User: How does a nanobody grip a site that mixes aromatic and aliphatic side chains with charged groups and polar loops? The target is mannan-binding lectin from Gadoidei, the cod group, possibly just one domain.

Target sequence: MNKNSISTNEEMLHGEFLKSLNGNYRAVFQIDSNLVIYGTTALWHTDTAQTTGVRLVLQDDGNLVMVTHKKSIVWNTETKDKQVSQRMRLTLTDAGYLEITRDGEKIWTSENSKGTKP

Starting nanobody: EVQLVESGGGLVQPGGSLRLSCAASGRTFSTNAMAWFRQAPGQEREFVAGIIWLIDMILYADSVRGRFTNSRDNSKNTLYLQMNSLRAEDTAVYYCAAQTNALRGLVNNPNVYDYWGQGTLVTVSS

Advisor: It has to cover the greasy surfaces while finding partners for the polar groups it buries. Every structure and outcome here reflects a prediction model's view of the interface, with nothing measured in a lab. Numbering runs sequentially along each chain, without an antibody scheme.

Initially, the binder's CDR2 lies over the target's F17, R26, V28 and Y38 through T41. CDR3 meets the target's Q30 through D32, V36, Y38 and H45. Each variant is compared with the working design, the best so far.

User: How do the binder swaps L59->T, L103->G and G105->P affect recognition?

Advisor: Predicted recognition suffers badly, so the starting design stays. Binder L59 rests on the target's Y38, T40 and T41, L103 rests on Q30, and the G105 backbone hydrogen-bonds to Q30, D32 and Y38. The variant has no reliable pose. Proline removes a backbone NH and the other swaps remove nonpolar bulk, so any could be responsible.

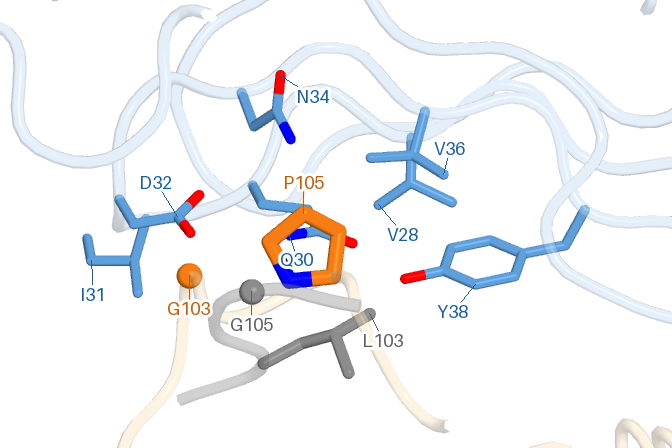
G105->P and L103->G are laid onto the earlier pose near target Q30, D32 and Y38, with old side chains gray, new ones orange and target residues blue. Only one of the repeated predictions is pictured each time, with dashes for its possible hydrogen bonds; a bond that most other predictions lack is treated as absent in the text.

User: How does binding shift, if at all, with T100->V and A102->G?

Advisor: It shifts upward in the prediction, and this becomes the working design. Binder position 100 has no steady target contact either way, while glycine at 102 only grazes the target's I31, which alanine lies against. The contacts don't explain the gain, though CDR3 may settle into a more suitable shape.

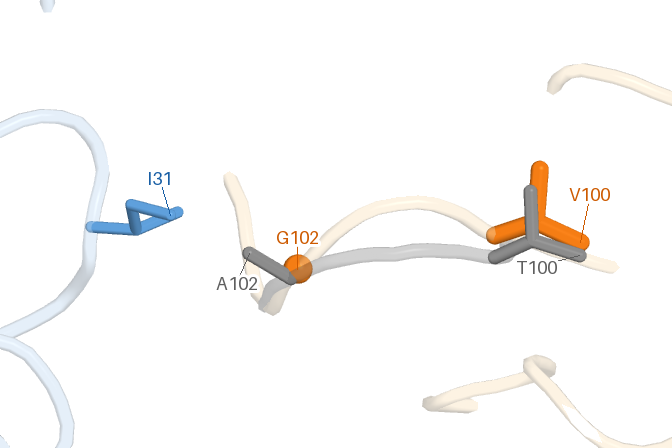
A102->G and T100->V are shown with target I31.

User: Do D56->L, G102->S and L106->A push affinity up or down?

Advisor: Predicted affinity goes sharply down, and the swaps are dropped. Binder D56 bonds through its backbone to target R26, G102 brushes I31, and L106 covers V36, A42 and H45. No convincing pose remains. Alanine may be too short to fill the leucine's place, and losing a negative charge near R26 could also hurt.

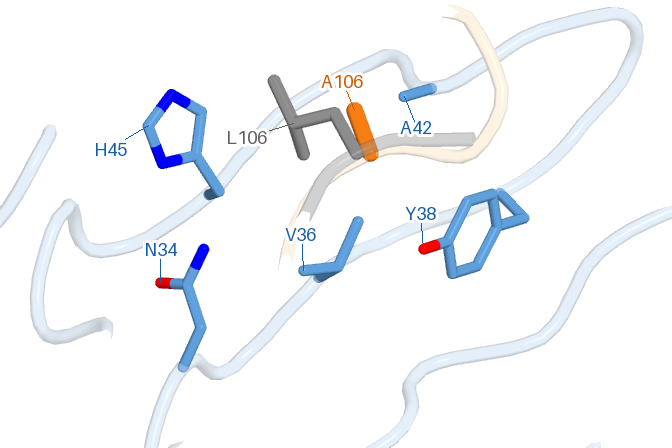
L106->A is laid onto the earlier pose near target V36, A42 and H45.

User: Does the variant with L54->P, L59->F, L103->F and V107->R outperform the working design?

Advisor: No, it is predicted to underperform by a wide margin. Binder L54 skims target G15 and F17, L103 sits on Q30, and L59 and V107 both lean on Y38. The variant cannot be placed reliably. Two rings and an arginine might crowd this surface, while proline could distort CDR2.

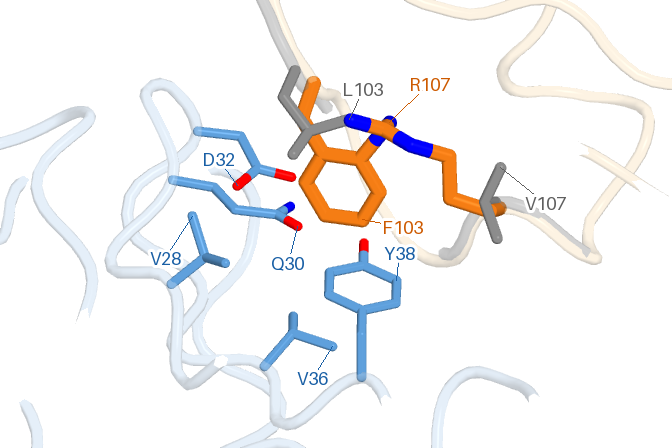
L103->F and V107->R are laid onto the earlier pose near target Q30, V36 and Y38.

User: Is L59->V with G102->R, L103->S and N108->D better, worse or a tie?

Advisor: Much worse, as modelled, with no trustworthy pose. In the working design, binder G102 only just reaches target I31, and N108 only just reaches T41 and A42. The firmer contacts belong to L59 and L103, so shrinking both is a plausible cause, although two new charges confound that reading.

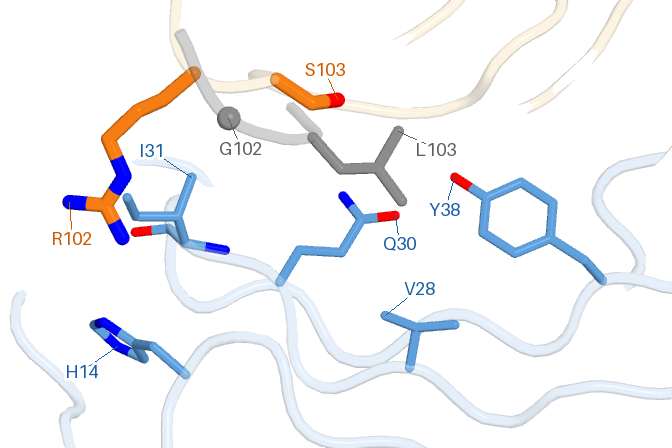
L103->S and G102->R are laid onto the earlier pose near target Q30, I31 and Y38.

User: Does binding drop with T31->I, N32->S and V107->E?

Advisor: No, predicted binding climbs, and all three swaps join the working design. The binder's CDR1 positions 31 and 32 make no steady contact before or after. At 107, valine lies on target Y38, whereas glutamate lies on T41 and hydrogen-bonds to the A42 backbone. Binder L103 also picks up Y38, while L106 loses A42. A carboxylate suits an exposed backbone NH, making the new bond an attractive explanation, but the CDR1 swaps may contribute.

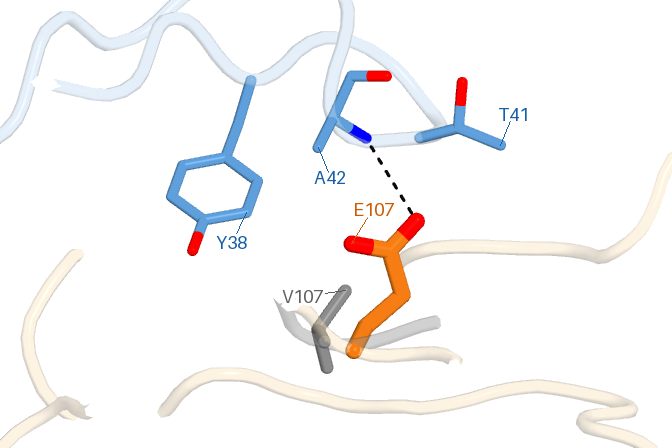
V107->E is shown with target Y38, T41 and A42.

User: What do F29->S and I58->T do to recognition?

Advisor: Predicted recognition suffers greatly, so neither is kept here. Binder position 29 has no steady target contact in either form, and both residues at 58 merely brush target G39 and T40. The contacts leave this loss unexplained.

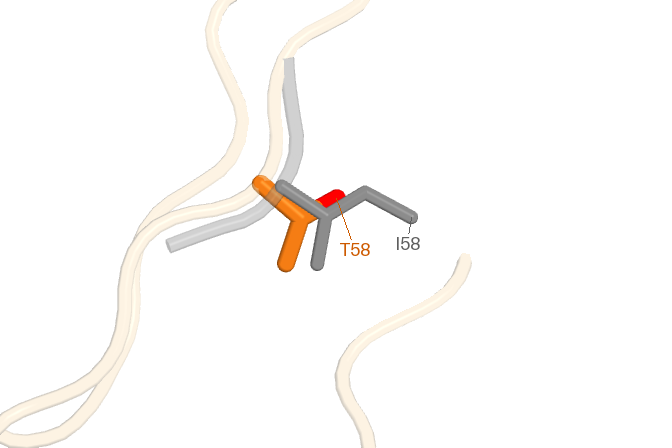
I58->T is shown, with no target residue close enough to draw.

User: Which way does binding shift with I55->V, R104->V and E107->M?

Advisor: Steeply downward in the model, and no dependable pose emerges. Binder I55 nestles among target F17, R26, V28 and Y38, with a backbone bond to R26. R104 lies along target I31 and D32, and E107 bonds to A42. Valine may underfill the patch around 55, while the other swaps remove a positive charge near D32 and the carboxylate that reaches A42.

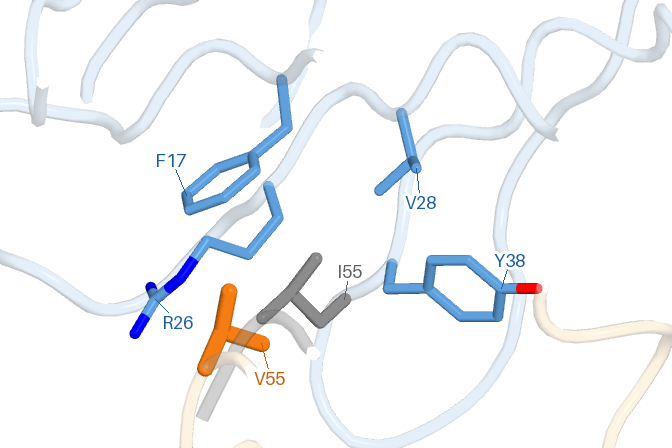
I55->V is laid onto the earlier pose among target F17, R26, V28 and Y38.

User: Is affinity up or down with W53->Y and N111->S?

Advisor: Far down, by prediction, so the working design stands. Neither binder position touches the target steadily, before or after. Yet binder G105 loses its backbone bonds to target Q30 and D32, and L106 loses V36. This suggests an indirect effect on how CDR3 sits, without showing which swap causes it.

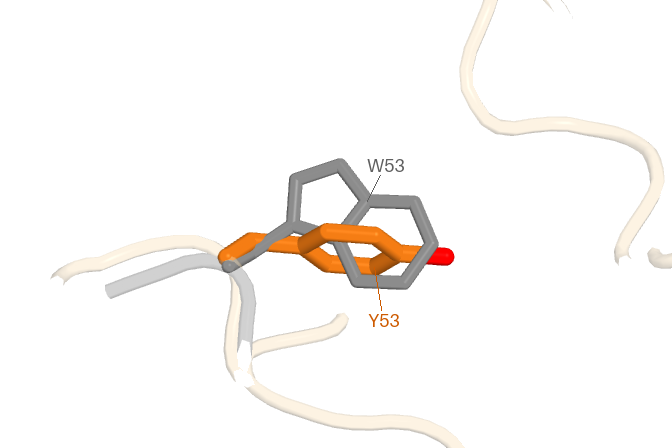
W53->Y is shown, with no target residue within drawing range.

User: Does L59->P with L103->W beat the working design?

Advisor: No, its predicted binding falls far short, and its pose is uncertain. Binder L103 fits against target Q30 and Y38 and shares a backbone hydrogen bond with I31, an arrangement tryptophan may be too large to preserve. Proline at 59 could both give up leucine's coverage of Y38, T40 and T41 and disturb the neighbouring backbone.

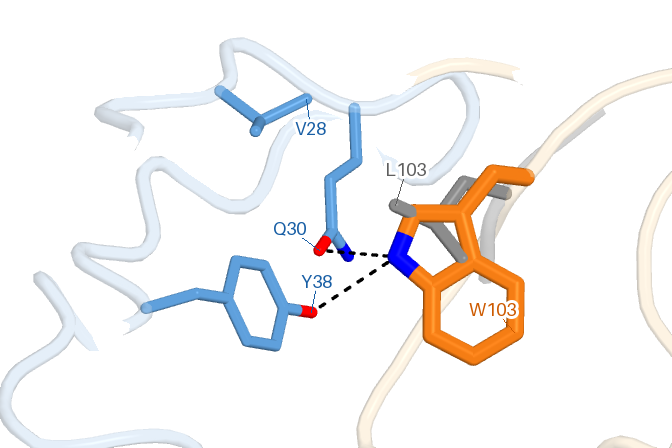
L103->W is shown with target V28, Q30 and Y38.

User: How would you tag I55->V, L106->N and E107->V: better, worse or tie?

Advisor: Worse by a lot in the prediction, with no credible pose. The swaps trim binder I55 in its patch beside target F17, put a polar amide where L106 covers V36 and H45, and remove E107's means of bonding to A42. Valine at 107 is compatible with a pose in earlier designs, so the other two are likelier reasons for losing it.

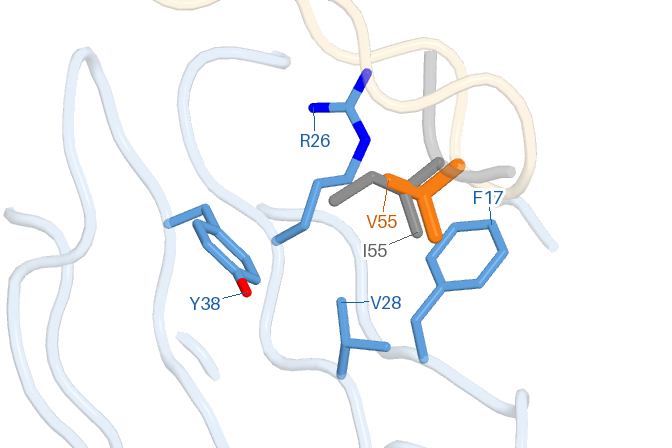
I55->V is shown with target F17, R26, V28 and Y38.

User: Does binding fall with D56->Y, M57->Y and L106->I?

Advisor: Yes, predicted binding falls heavily, and the binder has no clear placement. Its D56 backbone bonds to target R26, while M57 lies on R26 and G39. Two tyrosines may be hard to accommodate there. Isoleucine at 106 stays greasy but branches nearer the backbone, which could spoil the fit to target V36 and H45.

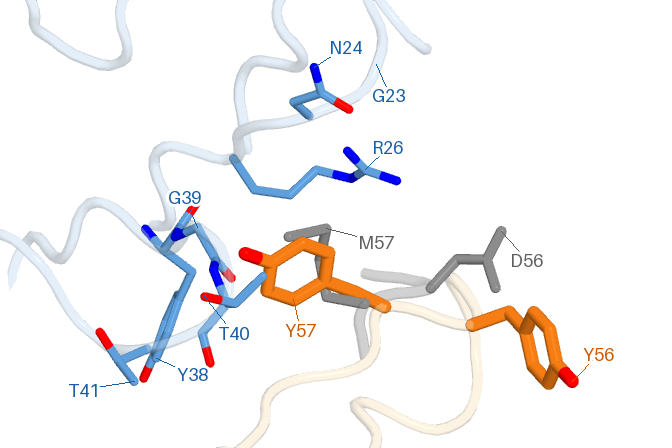
M57->Y and D56->Y are laid onto the earlier pose near target R26, Y38 and G39.

User: How does recognition respond to M57->F and N111->S?

Advisor: It suffers severely in the model, leaving no reliable pose. Binder M57 is flexible and may adapt to target R26 and G39 as a rigid ring cannot. However, N111->S, at a position without steady target contact, also appears in an earlier losing variant, so phenylalanine cannot take all the blame.

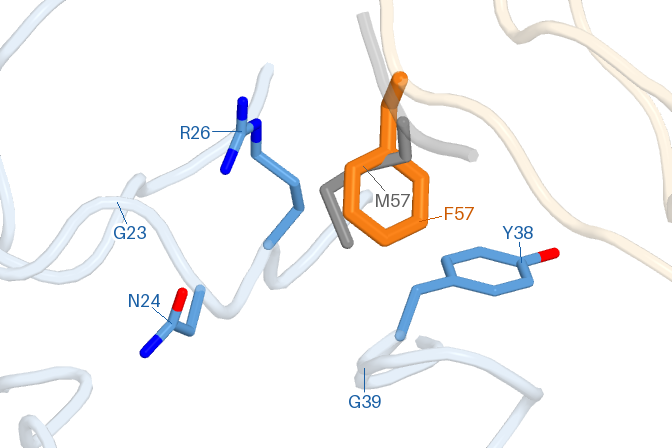
M57->F is shown near target R26, Y38 and G39.

User: Is there a shift in binding with I52->F, I58->Y and L59->V?

Advisor: A large downward one is predicted, and the pose is unresolved. Binder I52 and L59 both press on target Y38, while I58 only skims G39 and T40. Enlarging one partner of that tyrosine and shortening the other may break the fit around its ring.

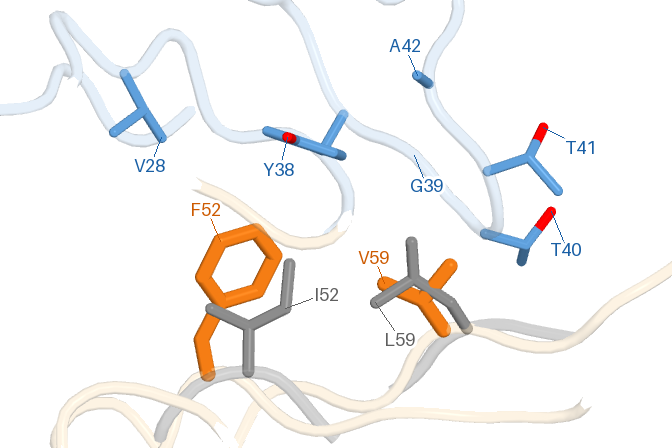
L59->V and I52->F are shown near target Y38, T40 and T41.

User: Which way do I58->T, E107->T and N109->Q push affinity?

Advisor: Strongly down, as computed. Threonine at binder 107 only grazes target Y38, giving up glutamate's contact with T41 and bond to A42. Position 58 loses its faint touch on T40 but still brushes G39, and 109 has no steady contact either way. The clearest change is at 107, where threonine is probably too short to reach the target backbone.

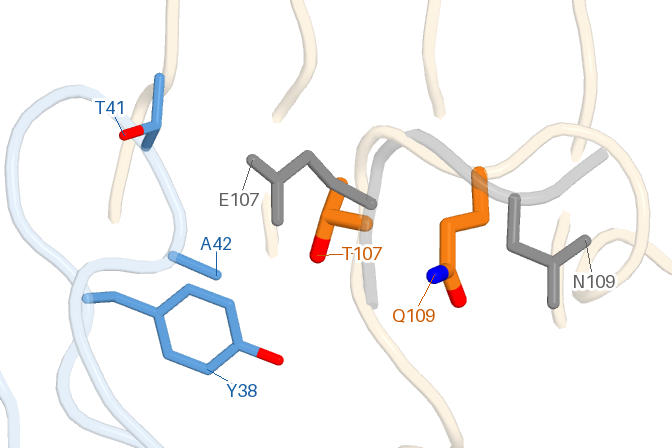
E107->T and N109->Q are shown with target Y38, T41 and A42.

User: Does the variant with I52->Q, I55->H, N101->G and L106->P outperform the working design?

Advisor: No, it is expected to bind far less well, and no firm pose is found. Binder N101 hardly touches target I31, but I52 covers Y38, I55 fills the patch by F17 and V28, and L106 covers V36 and H45. Polar groups and a proline probably match these surfaces poorly.

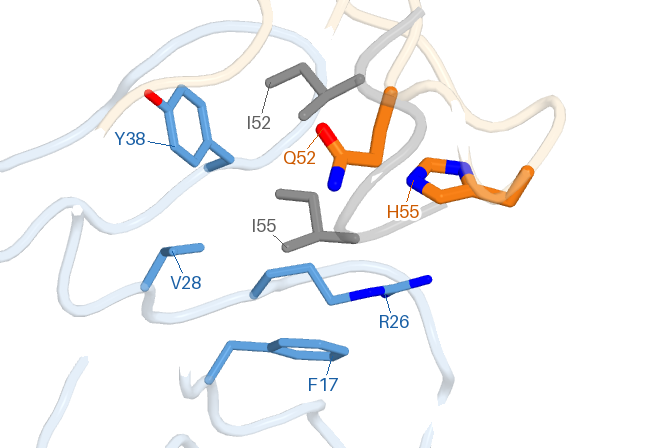
I55->H and I52->Q are laid onto the earlier pose near target F17, R26, V28 and Y38.

User: Better, worse or tie for M57->Q, I58->T and N101->K?

Advisor: Far worse in the prediction, without a dependable pose. Binder I58 and N101 make only glancing contacts, whereas M57 rests on target R26 and G39. Glutamine has similar reach but is more polar, so methionine's greasiness may matter along with its shape. The accompanying swaps leave that uncertain.

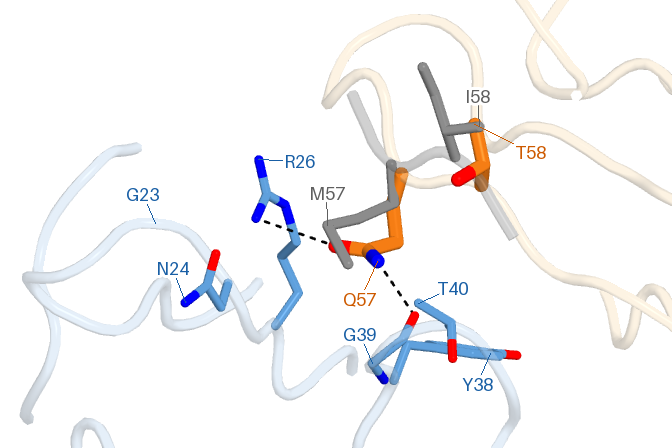
M57->Q and I58->T are shown near target R26, G39 and T40.

User: Does binding drop with F29->S, W53->Y, I58->T and N109->E?

Advisor: No, predicted binding climbs, and all four enter the working design. Binder positions 29, 53 and 109 have no steady target contact before or after, and 58 goes from brushing target G39 and T40 to brushing only T40. The contacts don't explain the gain. F29->S with I58->T loses badly on its own, so adding W53->Y and N109->E reverses that result, perhaps through loop shape or charge. W53->Y also appears in a losing variant, which shows how much context can matter.

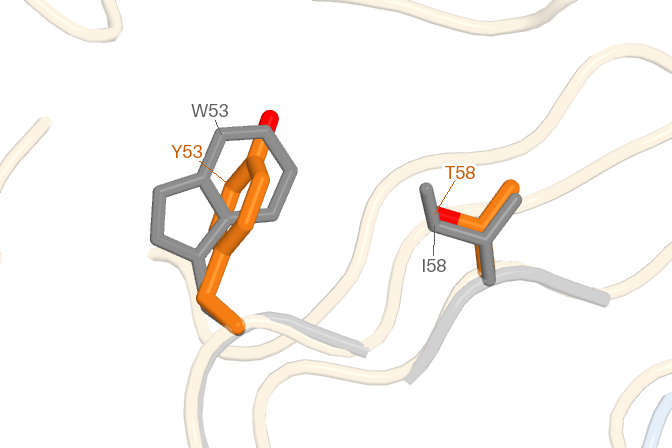
I58->T and W53->Y are shown, with no target residue near enough to draw.

User: Which design comes out best overall?

Advisor: That last variant, which has a confidently modelled interface and is predicted to bind far better than the start. It carries F29->S, T31->I, N32->S, W53->Y, I58->T, T100->V, A102->G, V107->E and N109->E.

Final sequence: EVQLVESGGGLVQPGGSLRLSCAASGRTSSISAMAWFRQAPGQEREFVAGIIYLIDMTLYADSVRGRFTNSRDNSKNTLYLQMNSLRAEDTAVYYCAAQVNGLRGLENEPNVYDYWGQGTLVTVSS

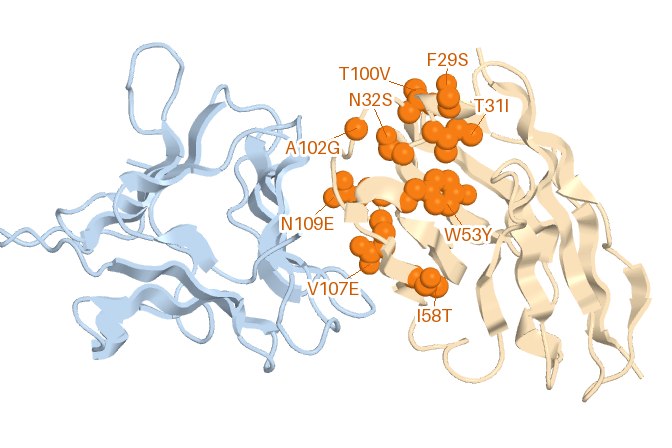
The final complex shows the target in pale blue and the binder in pale orange, with side chains that differ from the start as orange spheres.

User: What does this target want from a binder?

Advisor: The predictions favor aliphatic side chains around target Y38: binder I52, L59 and I55, which also covers F17, R26 and V28. They favor flexible, nonpolar M57 against target R26 and G39, and leucines at 103 and 106 against Q30 and the V36 and H45 surface.

Hydrogen bonds surround that packing. The backbones of binder D56, Y60 and L103 engage target R26, T40 and I31, respectively, and that of G105 engages Q30, D32 and Y38. Binder R65 bonds to target T40, and R104 lies along I31 and D32. At 107, the favored residue is a glutamate that reaches the target's A42 backbone.

The predictions argue against shortening the aliphatic contacts, making them polar, replacing them with aromatic rings or putting proline in the contact loops. Since the swaps always come in groups, these preferences are inferences, and changes away from the interface are best judged in combination.